Antibody changes against Micromonospora phosphopantetheine adenylyltransferase

The target is phosphopantetheine adenylyltransferase from Micromonospora: MVPVHGSLAVYPGTFDPFTPGHRDLVARARVMFDQIIVLLAVNADKRPTAEATARAVHVRDAMPAAWGNVEVDTWTGLTTAYCLRRGATVIVRGLRTAADLRHEYQLAAMNEQLGIQTVWLPSRPQLAATSSTVARAYRSAQSAR

The starting antibody Fv, numbered sequentially along each chain: VH: QVQLQESGPGLVKPSETLSLTCTVSGFSVSNIAMHWVRQAPGKGLEWLGVILGNGITYYNTPFTSRLTISVDTSKNQFSLKLSSVTAADTAVYYCARRKFTYIDHWGQGTLVTVSS VL: EIVLTQSPDFQSVTPKEKVTITCRASQSVSRYLHWYQQKPDQSPKLLIKHASRLESGIPSRFSGSGSGTDFTLTINSLEAEDAATYYCQQGYDVLATFGQGTKLEIK

Structure prediction before any mutation:
């Protein structure tokens, strides 16, 4: 699959910690978009700028150096303000459950008014570890019908 | 292979509109961001504006009233129009592909001369 | 508007010497400072992205450093083909800006 050229995508989160699930989501997103920024949300009231820089280095080091289309950055404030500042046009979000979808839809709808699209990716590592068990239970329930 | 090719008239009369196209080959212009940059003879690079992958444009402040940048996805082309030109608009004009926040590929440039 | 000021404007240089070009931003641009080389009658070419990352295919004698407001492009052992004009560009703001350029000529 050829990535969409010129699209600068932003994957925002606290990433405290940066988990294997987050890394997997970046691995999938980086082949869909030409450029990805993993954006660490920083609360200036709670964490100094020097600590945020160290966290960004740690997060980048948790991903292969060969991922040349992945950058890590820090930001205090709205992700959409970051996108407008940099000229980023896509926000990537992880989606854990269907219950989160209502909130995610509301955020995406507001972002669209600023010209920023939202792409959701399901959490795969948790889903993979759970899905074999859930799939067996689902098939068993359907057979009993 | 990516190629960017600017084209348009080499000579434009004062007060008229300068109109250029940037033809892209090697991939689709859908969702790509493109800068326009110019260089007067013997001078440095001057950023004119950018069109982002979603179609939103940003223009350098001196040009906001005269400059239009657009994209035609069916023709795989970007366009630039600069109205009310003067001799000061004589320059080589480049289209330049934006990647992250840098330019990874420049067109060859096309000279536009504004003269009576 | 973020203004980039390069130094020097012009430098006459001897092959094999180390050359240093600076770029100063009027406000912080973080690491989003990029360097381009433009040889006579050619289009610019990307050398360094994000202050210090060498673009693929660029000789290792080129290097970049800095963050915030002060940036440096270094050519560690100048070669004749490095005679060109060098530009810095900030990408911190979607409204891009370029430095005025630094011209290197071979003695």
């Amino acid at each position: 699959m050829v990535p969409v050229h010129g699209s600068l995508a932003v994957y925002p989160g606290t990433f405290d910690p940066f988990t294997p699930g987050h890394r997997d989501l970046v691995a999938r997103a980086r082949v869909m978009f030409d450029q990805i920024i993993v954006l660490l949300a920083v609360n200036a009231d709670k964490r100094p700028t020097a600590e945020a820089t160290a966290r960004a280095v740690h997060v980048r080091d948790a991903m292969p150096a060969a991922w040349g289309n992945v950058e890590v950055d820090t930001w205090t404030g709205l992700t959409t303000a970051y996108c407008l500042r940099r000229g980023a046009t896509v926000i990537v979000r992880g989606l854990r459950t269907a219950a989160d979808l209502r909130h995610e839809y509301q955020l995406a709808a507001m972002n669209e008014q600023l010209g920023i699209q939202t792409v959701w990716l399901p959490s795969r590592p948790q889903l993979a570890a759970t899905s074999s068990t859930v799939a067996r239970a689902y098939r068993s329930a359907q057979s009993a019908r | 292979q990516v190629q960017l090719q600017e084209s348009g008239p080499g000579l434009v009369k004062p007060s008229e509109t300068l109109s250029l196209t940037c033809t892209v080959s090697g991939f689709s212009v859908s969702n790509i961001a493109m800068h326009w940059v110019r260089q007067a003879p013997g001078k440095g690079l001057e950023w004119l504006g950018v069109i982002l992958g979603n179609g939103i444009t940003y223009y350098n402040t001196p040009f906001t009233s005269r400059l239009t940048i657009s994209v035609d996805t069916s023709k795989n082309q970007f366009s630039l129009k600069l109205s009310s030109v003067t001799a000061a608009d004589t320059a080589v004009y480049y289209c330049a592909r934006r990647k992250f926040t840098y330019i990874d590929h420049w067109g060859q440039g096309t000279l536009v001369t504004v003269s009576s | 508007e973020i203004v980039l000021t390069q130094s020097p404007d012009f430098q006459s240089v001897t092959p094999k010497e180390k050359v240093t070009i600076t770029c100063r931003a009027s406000q912080s641009v973080s690491r989003y400072l990029h360097w381009y080389q433009q040889k006579p009658d050619q289009s610019p070419k990307l050398l360094i992205k994000h202050a210090s990352r060498l673009e693929s295919g660029i000789p290792s004698r080129f290097s970049g450093s800095g963050s915030g407001t002060d940036f440096t492009l270094t050519i560690n052992s100048l070669e004749a083909e490095d005679a060109a004009t060098y530009y810095c560009q900030q990408g911190y703001d979607v409204l891009a800006t370029f430095g005025q350029g630094t011209k290197l000529e071979i003695k």

All structures and outcomes here come from comparing predicted complexes, and none is measured.

1. Problem: Would a candidate with heavy N54S and light H50Q bind more weakly or more strongly than its parent, the starting design? Solution: More weakly, the prediction says. In the parent, heavy N54 rests against target T89 and hydrogen bonds to the backbone of target G115, while light H50 hydrogen bonds to target E71. The candidate cannot be placed reliably, so disruption of these bonds is only an inference.

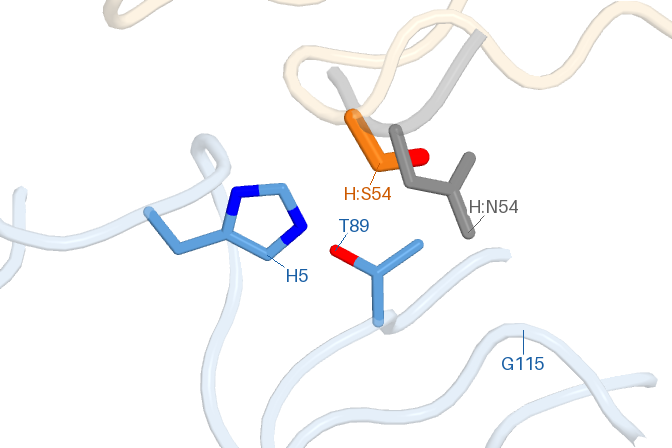
Heavy N54S near target H5, T89 and G115, with the old side chain gray, the new one orange and target residues blue. The close-ups each come from a single predicted structure, whose polar contacts are dashed; only those that persist from model to model count as bonds in the text.

2. Problem: Do heavy R98Y and light R31G favour or disfavour binding? Solution: Neither, as modelled, so the parent stays. Heavy 98 gives up its hydrogen bonds to the backbone of target R86 and G87, and light 31 loses its salt bridge with target E71. New contacts may compensate: heavy I56 meets target G115, and light Q27 bonds to target R85.

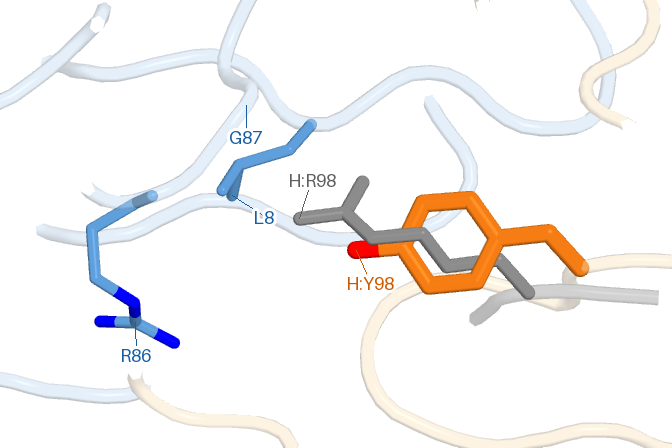
Heavy R98Y beside target L8, R86 and G87.

3. Problem: Would a candidate with heavy F27Y and light D93R outcompete the parent? Solution: No, it is predicted to lose by a wide margin. Heavy F27 has no stable target contact, light D93 only grazes target R85, and the candidate's placement is uncertain. Two neighbouring arginines might repel, but such sparse contacts do not explain so large a loss.

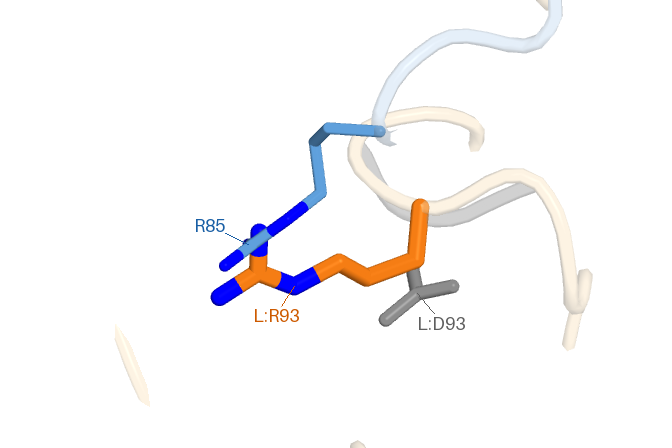
Light D93R, overlaid on the parent's pose, near target R85.

4. Problem: What happens to affinity when heavy R98H and light R31W are introduced? Solution: Predicted affinity falls sharply. The arginines that bond to target R86, G87, E71 and V72 are gone, and no dependable binding mode emerges. Candidate 2 tolerates losing both, so the trouble probably lies with the replacements, perhaps the bulk of tryptophan.

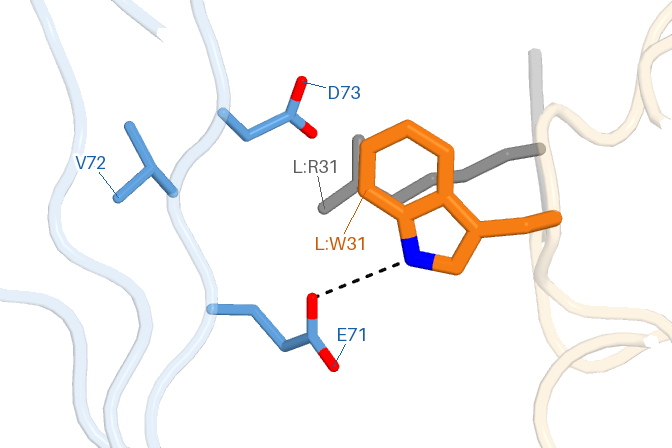
Light R31W beside target E71, V72 and D73.

5. Problem: Which binds more strongly, the parent or a candidate with heavy R97Y and light Y32L? Solution: Neither; they are computed to be about equivalent, and the parent stays. Heavy Y97 just brushes target H5 and G6. Light 32 loses its hydrogen bond to target D73 and leans on target E71 instead. The antibody shifts, and light Y92 picks up a bond to target D73, possibly offsetting the loss.

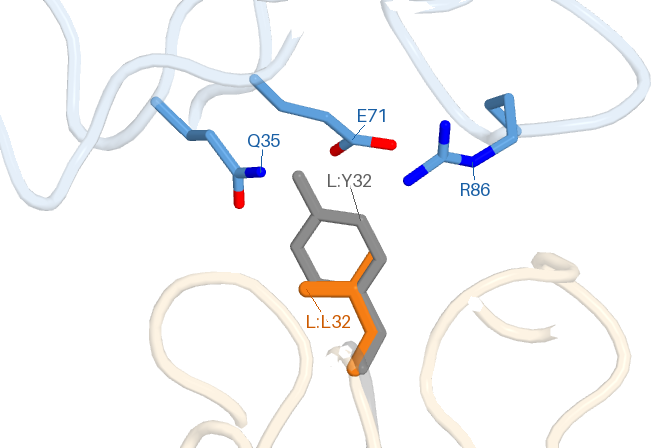
Light Y32L near target Q35, E71 and R86, with the parent overlaid on the new pose.

6. Problem: Would light S30N with light Y32S make binding weaker or stronger? Solution: Stronger, by prediction, and this candidate becomes the parent. Light 30, previously without a lasting contact, now hydrogen bonds to target E71, and light S32 bonds to target R86. As the antibody shifts, light Y92 bonds to target D73 and heavy F100 makes a backbone bond with target G6. Small, neutral polar groups seem to suit this patch of mixed charges, though neither change is tested alone.

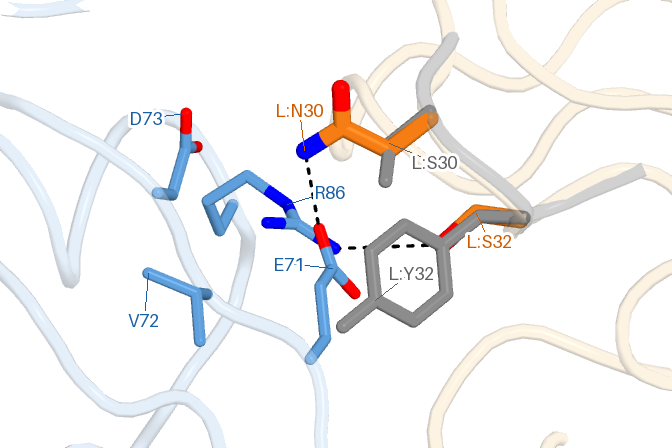
Light Y32S and S30N near target E71, D73 and R86, with the previous parent overlaid on the new pose.

7. Problem: Do heavy L52G and light V94E favour or disfavour binding? Solution: They strongly disfavour it in the prediction. In the parent, heavy L52 touches target G87, and light V94 nestles against target R85, R86 and G87. The candidate has no trustworthy pose, but glycine plausibly removes packing while glutamate puts a charge near backbone carbonyls.

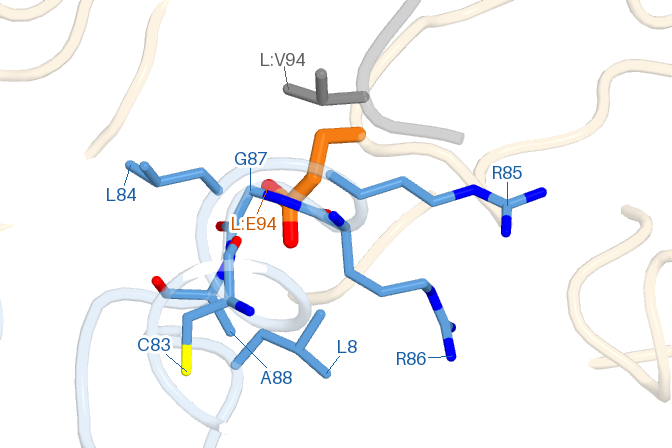
Light V94E, overlaid on the parent's pose, near target L84, R85, R86 and G87.

8. Problem: Would a candidate with heavy G53N and heavy F100L outcompete the parent? Solution: Yes, it is expected to, and both changes are carried forward. Heavy N53 hydrogen bonds to target S7, where glycine offers no side chain. Heavy L100 keeps the backbone bond with target G6 and fits against target L8, D34 and Q35. Either the added bond or the smaller side chain could outweigh the lost bond between light H50 and target Q35.

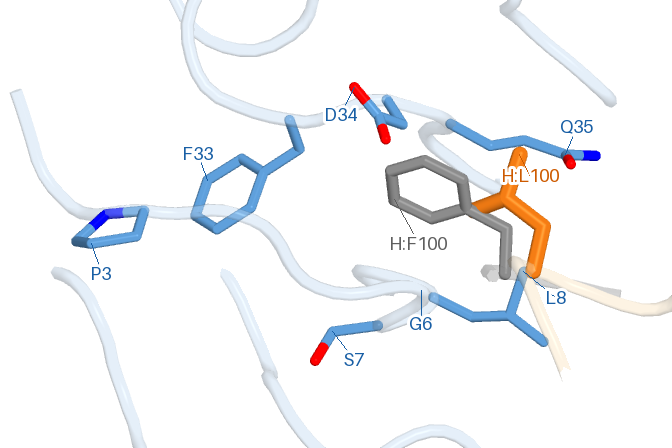
Heavy F100L among target G6, S7, L8, D34 and Q35.

9. Problem: What happens to affinity with heavy N31Y and light V94E? Solution: Modelled affinity drops steeply. Heavy N31 has no regular target partner, whereas light V94 lies against target R85 and G87. The new complex is too uncertain to read, but a second large loss involving light V94E makes glutamate the leading suspect.

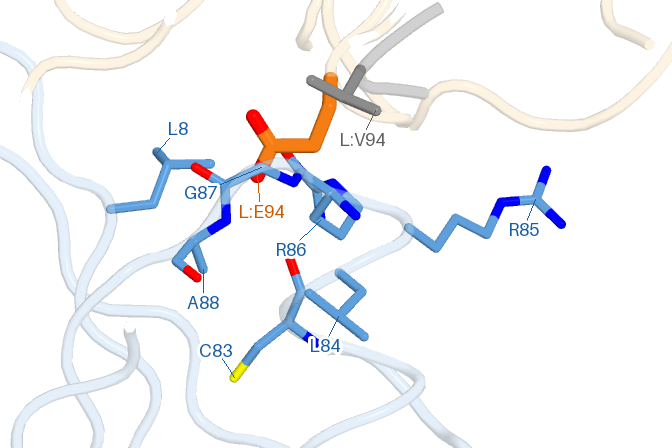
Light V94E, superimposed on the parent's pose, beside target R85, R86 and G87.

10. Problem: Rank light S32D with light Y92E against the parent: which binds more strongly? Solution: The parent, by a large predicted margin. Light D32 forms a salt bridge with target R86, and light E92 forms one with target R85. However, light D32 sits near the like charge of target E71, the tyrosine's bond to target D73 disappears, and heavy L100 loses its hold on target G6 and L8. The salt bridges apparently cannot repay these costs.

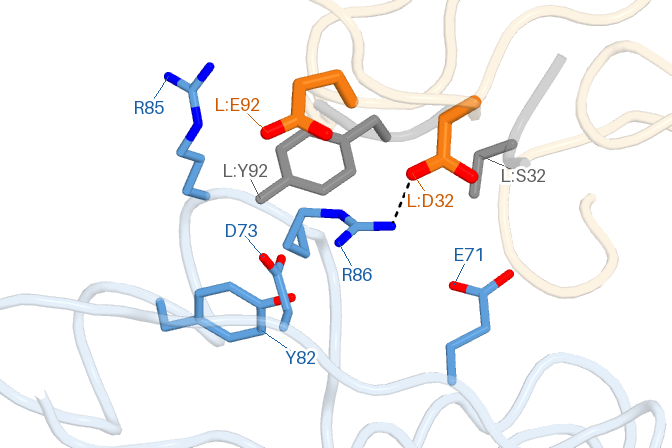
Light Y92E and S32D among target E71, D73, R85 and R86.

11. Problem: Would a candidate with heavy L100G and light L95H bind more weakly or more strongly? Solution: More strongly, as computed, and it becomes the parent. Heavy G100 only skims the surface that leucine covers, and light 95 has no consistent target contact before or after. The gains lie elsewhere: heavy K99 settles against target D34, and heavy L52 and N53 engage target T89. Removing bulk may let the loops seat better, although an indirect effect of light H95 is also possible.

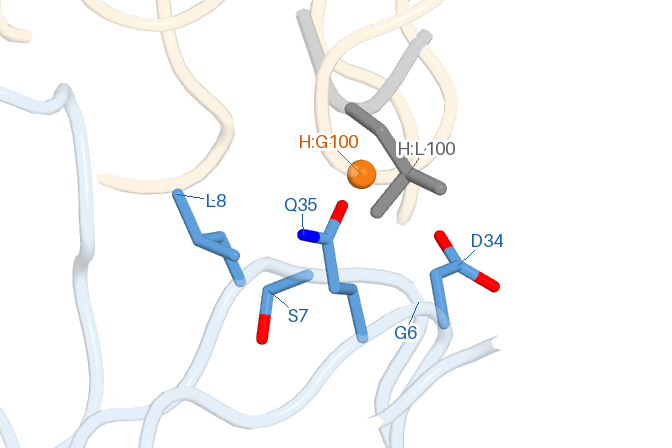
Heavy L100G near target G6, L8, D34 and Q35.

12. Problem: Do heavy G100L and heavy T101W favour or disfavour binding? Solution: They are predicted to disfavour it heavily. Tryptophan spreads across target L8, Q35, E71 and R86, but lacks the hydrogen bonds that heavy T101 makes to target Q35. Heavy K99 also loses its salt bridge with target D34, and light S32 its bond to target E71. The added bulk seems to displace useful polar contacts.

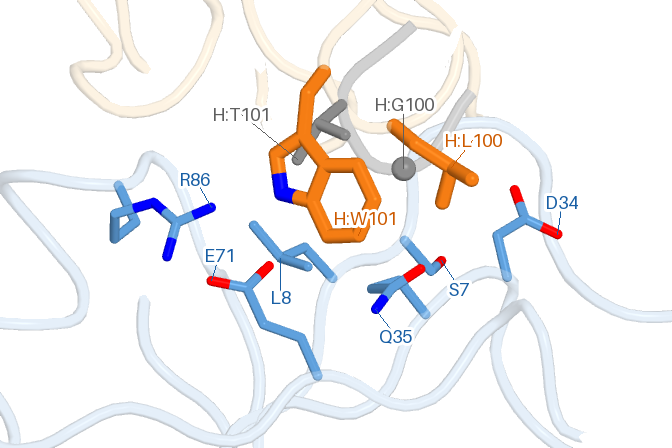
Heavy T101W and G100L among target L8, D34, Q35, E71 and R86.

13. Problem: Would a candidate with light R53Q and light V94A outcompete the parent? Solution: Plausibly not; they look evenly matched in the prediction, so the parent stays. Light Q53 still touches target G68 and adds a bond to its backbone. Light A94 sheds valine's packing but retains the backbone bond with target R85, which also gains a salt bridge with light D93. That backbone bond may matter more than valine's size.

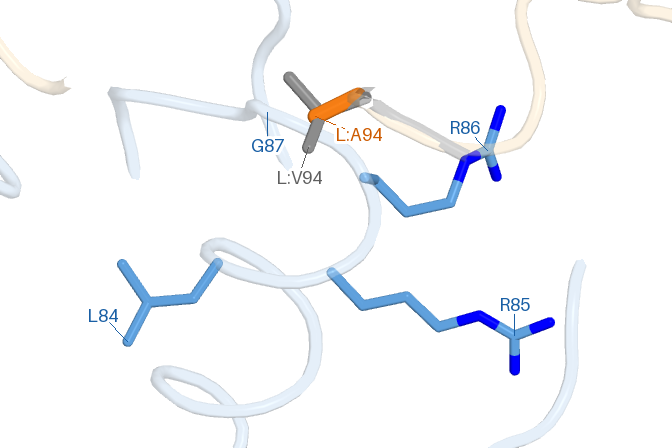
Light V94A beside target L84, R85, R86 and G87.

14. Problem: What happens to affinity when heavy V29A and heavy N31L are introduced? Solution: Computed affinity holds steady, and neither change is kept. Heavy 29 has no stable target contact in either form, and heavy 31 goes from grazing target G6 to grazing target H5 and G6. Both positions appear peripheral in this pose.

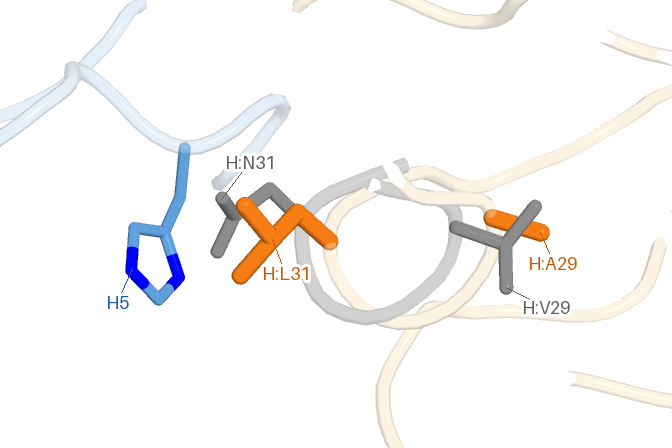
Heavy N31L and V29A with target H5.

15. Problem: Which binds more strongly, the parent or a candidate with heavy N54D and heavy R98W? Solution: The parent is predicted to bind far more strongly. The candidate adopts a different pose, with heavy D54 against target A81 and heavy W98 scarcely reaching target L84 and L114. The original bonds to the backbone of target G115, R86 and G87 are gone. Aspartate cannot donate a hydrogen bond as asparagine does, and tryptophan lacks arginine's flexible reach, so either may contribute.

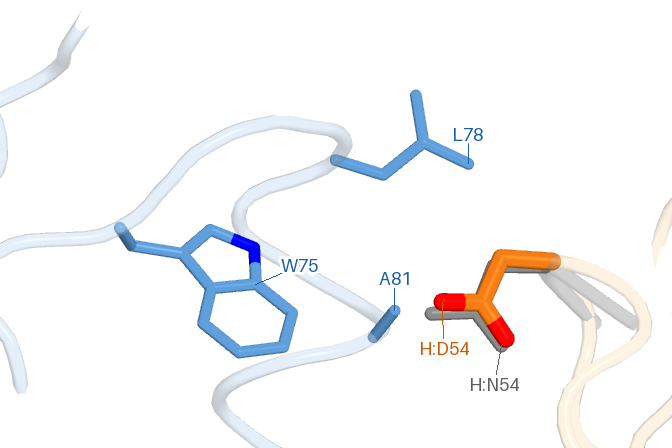
Heavy N54D near target W75, L78 and A81, with the parent overlaid on the new pose.

The best design is candidate 11, carrying heavy G53N and F100G with light S30N, Y32S and L95H. It is predicted to bind far better than the start, with a confidently modelled interface. Its sequence: VH: QVQLQESGPGLVKPSETLSLTCTVSGFSVSNIAMHWVRQAPGKGLEWLGVILNNGITYYNTPFTSRLTISVDTSKNQFSLKLSSVTAADTAVYYCARRKGTYIDHWGQGTLVTVSS VL: EIVLTQSPDFQSVTPKEKVTITCRASQSVNRSLHWYQQKPDQSPKLLIKHASRLESGIPSRFSGSGSGTDFTLTINSLEAEDAATYYCQQGYDVHATFGQGTKLEIK

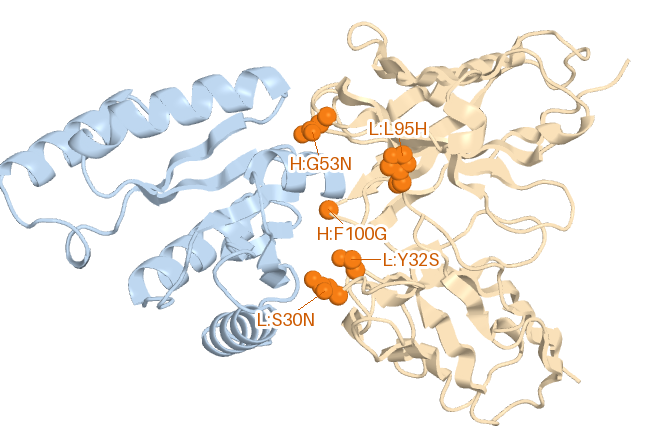
The final complex, with the target pale blue, the antibody pale orange and side chains that differ from the start as orange spheres.

What, then, does this target want? Because changes come in pairs, the lessons for single positions are inferences. The predictions favour hydrogen bonds to the target backbone from L84 to G87, supplied by heavy Y58 and R98 and light Y92 and V94. Nearby, heavy L52 provides nonpolar packing, while the amides of heavy N53 and N54 bond to target T89 and G115 respectively.

Around target E71, D73 and R86, the predictions favour neutral polar side chains: asparagine at light 30, serine at light 32 and tyrosine at light 92. At target L8, D34 and Q35, they favour minimal bulk at heavy 100, flanked by heavy K99 for a salt bridge and heavy T101 for hydrogen bonds.

They tolerate alanine at light 94, glutamine at light 53 and, in the starting design, tyrosine at heavy 98. They disfavour candidates with acids at light 32, 92 or 94, arginine at light 93, a replacement for heavy N54 or L52, histidine at heavy 98, or tryptophan at light 31, heavy 98 or heavy 101.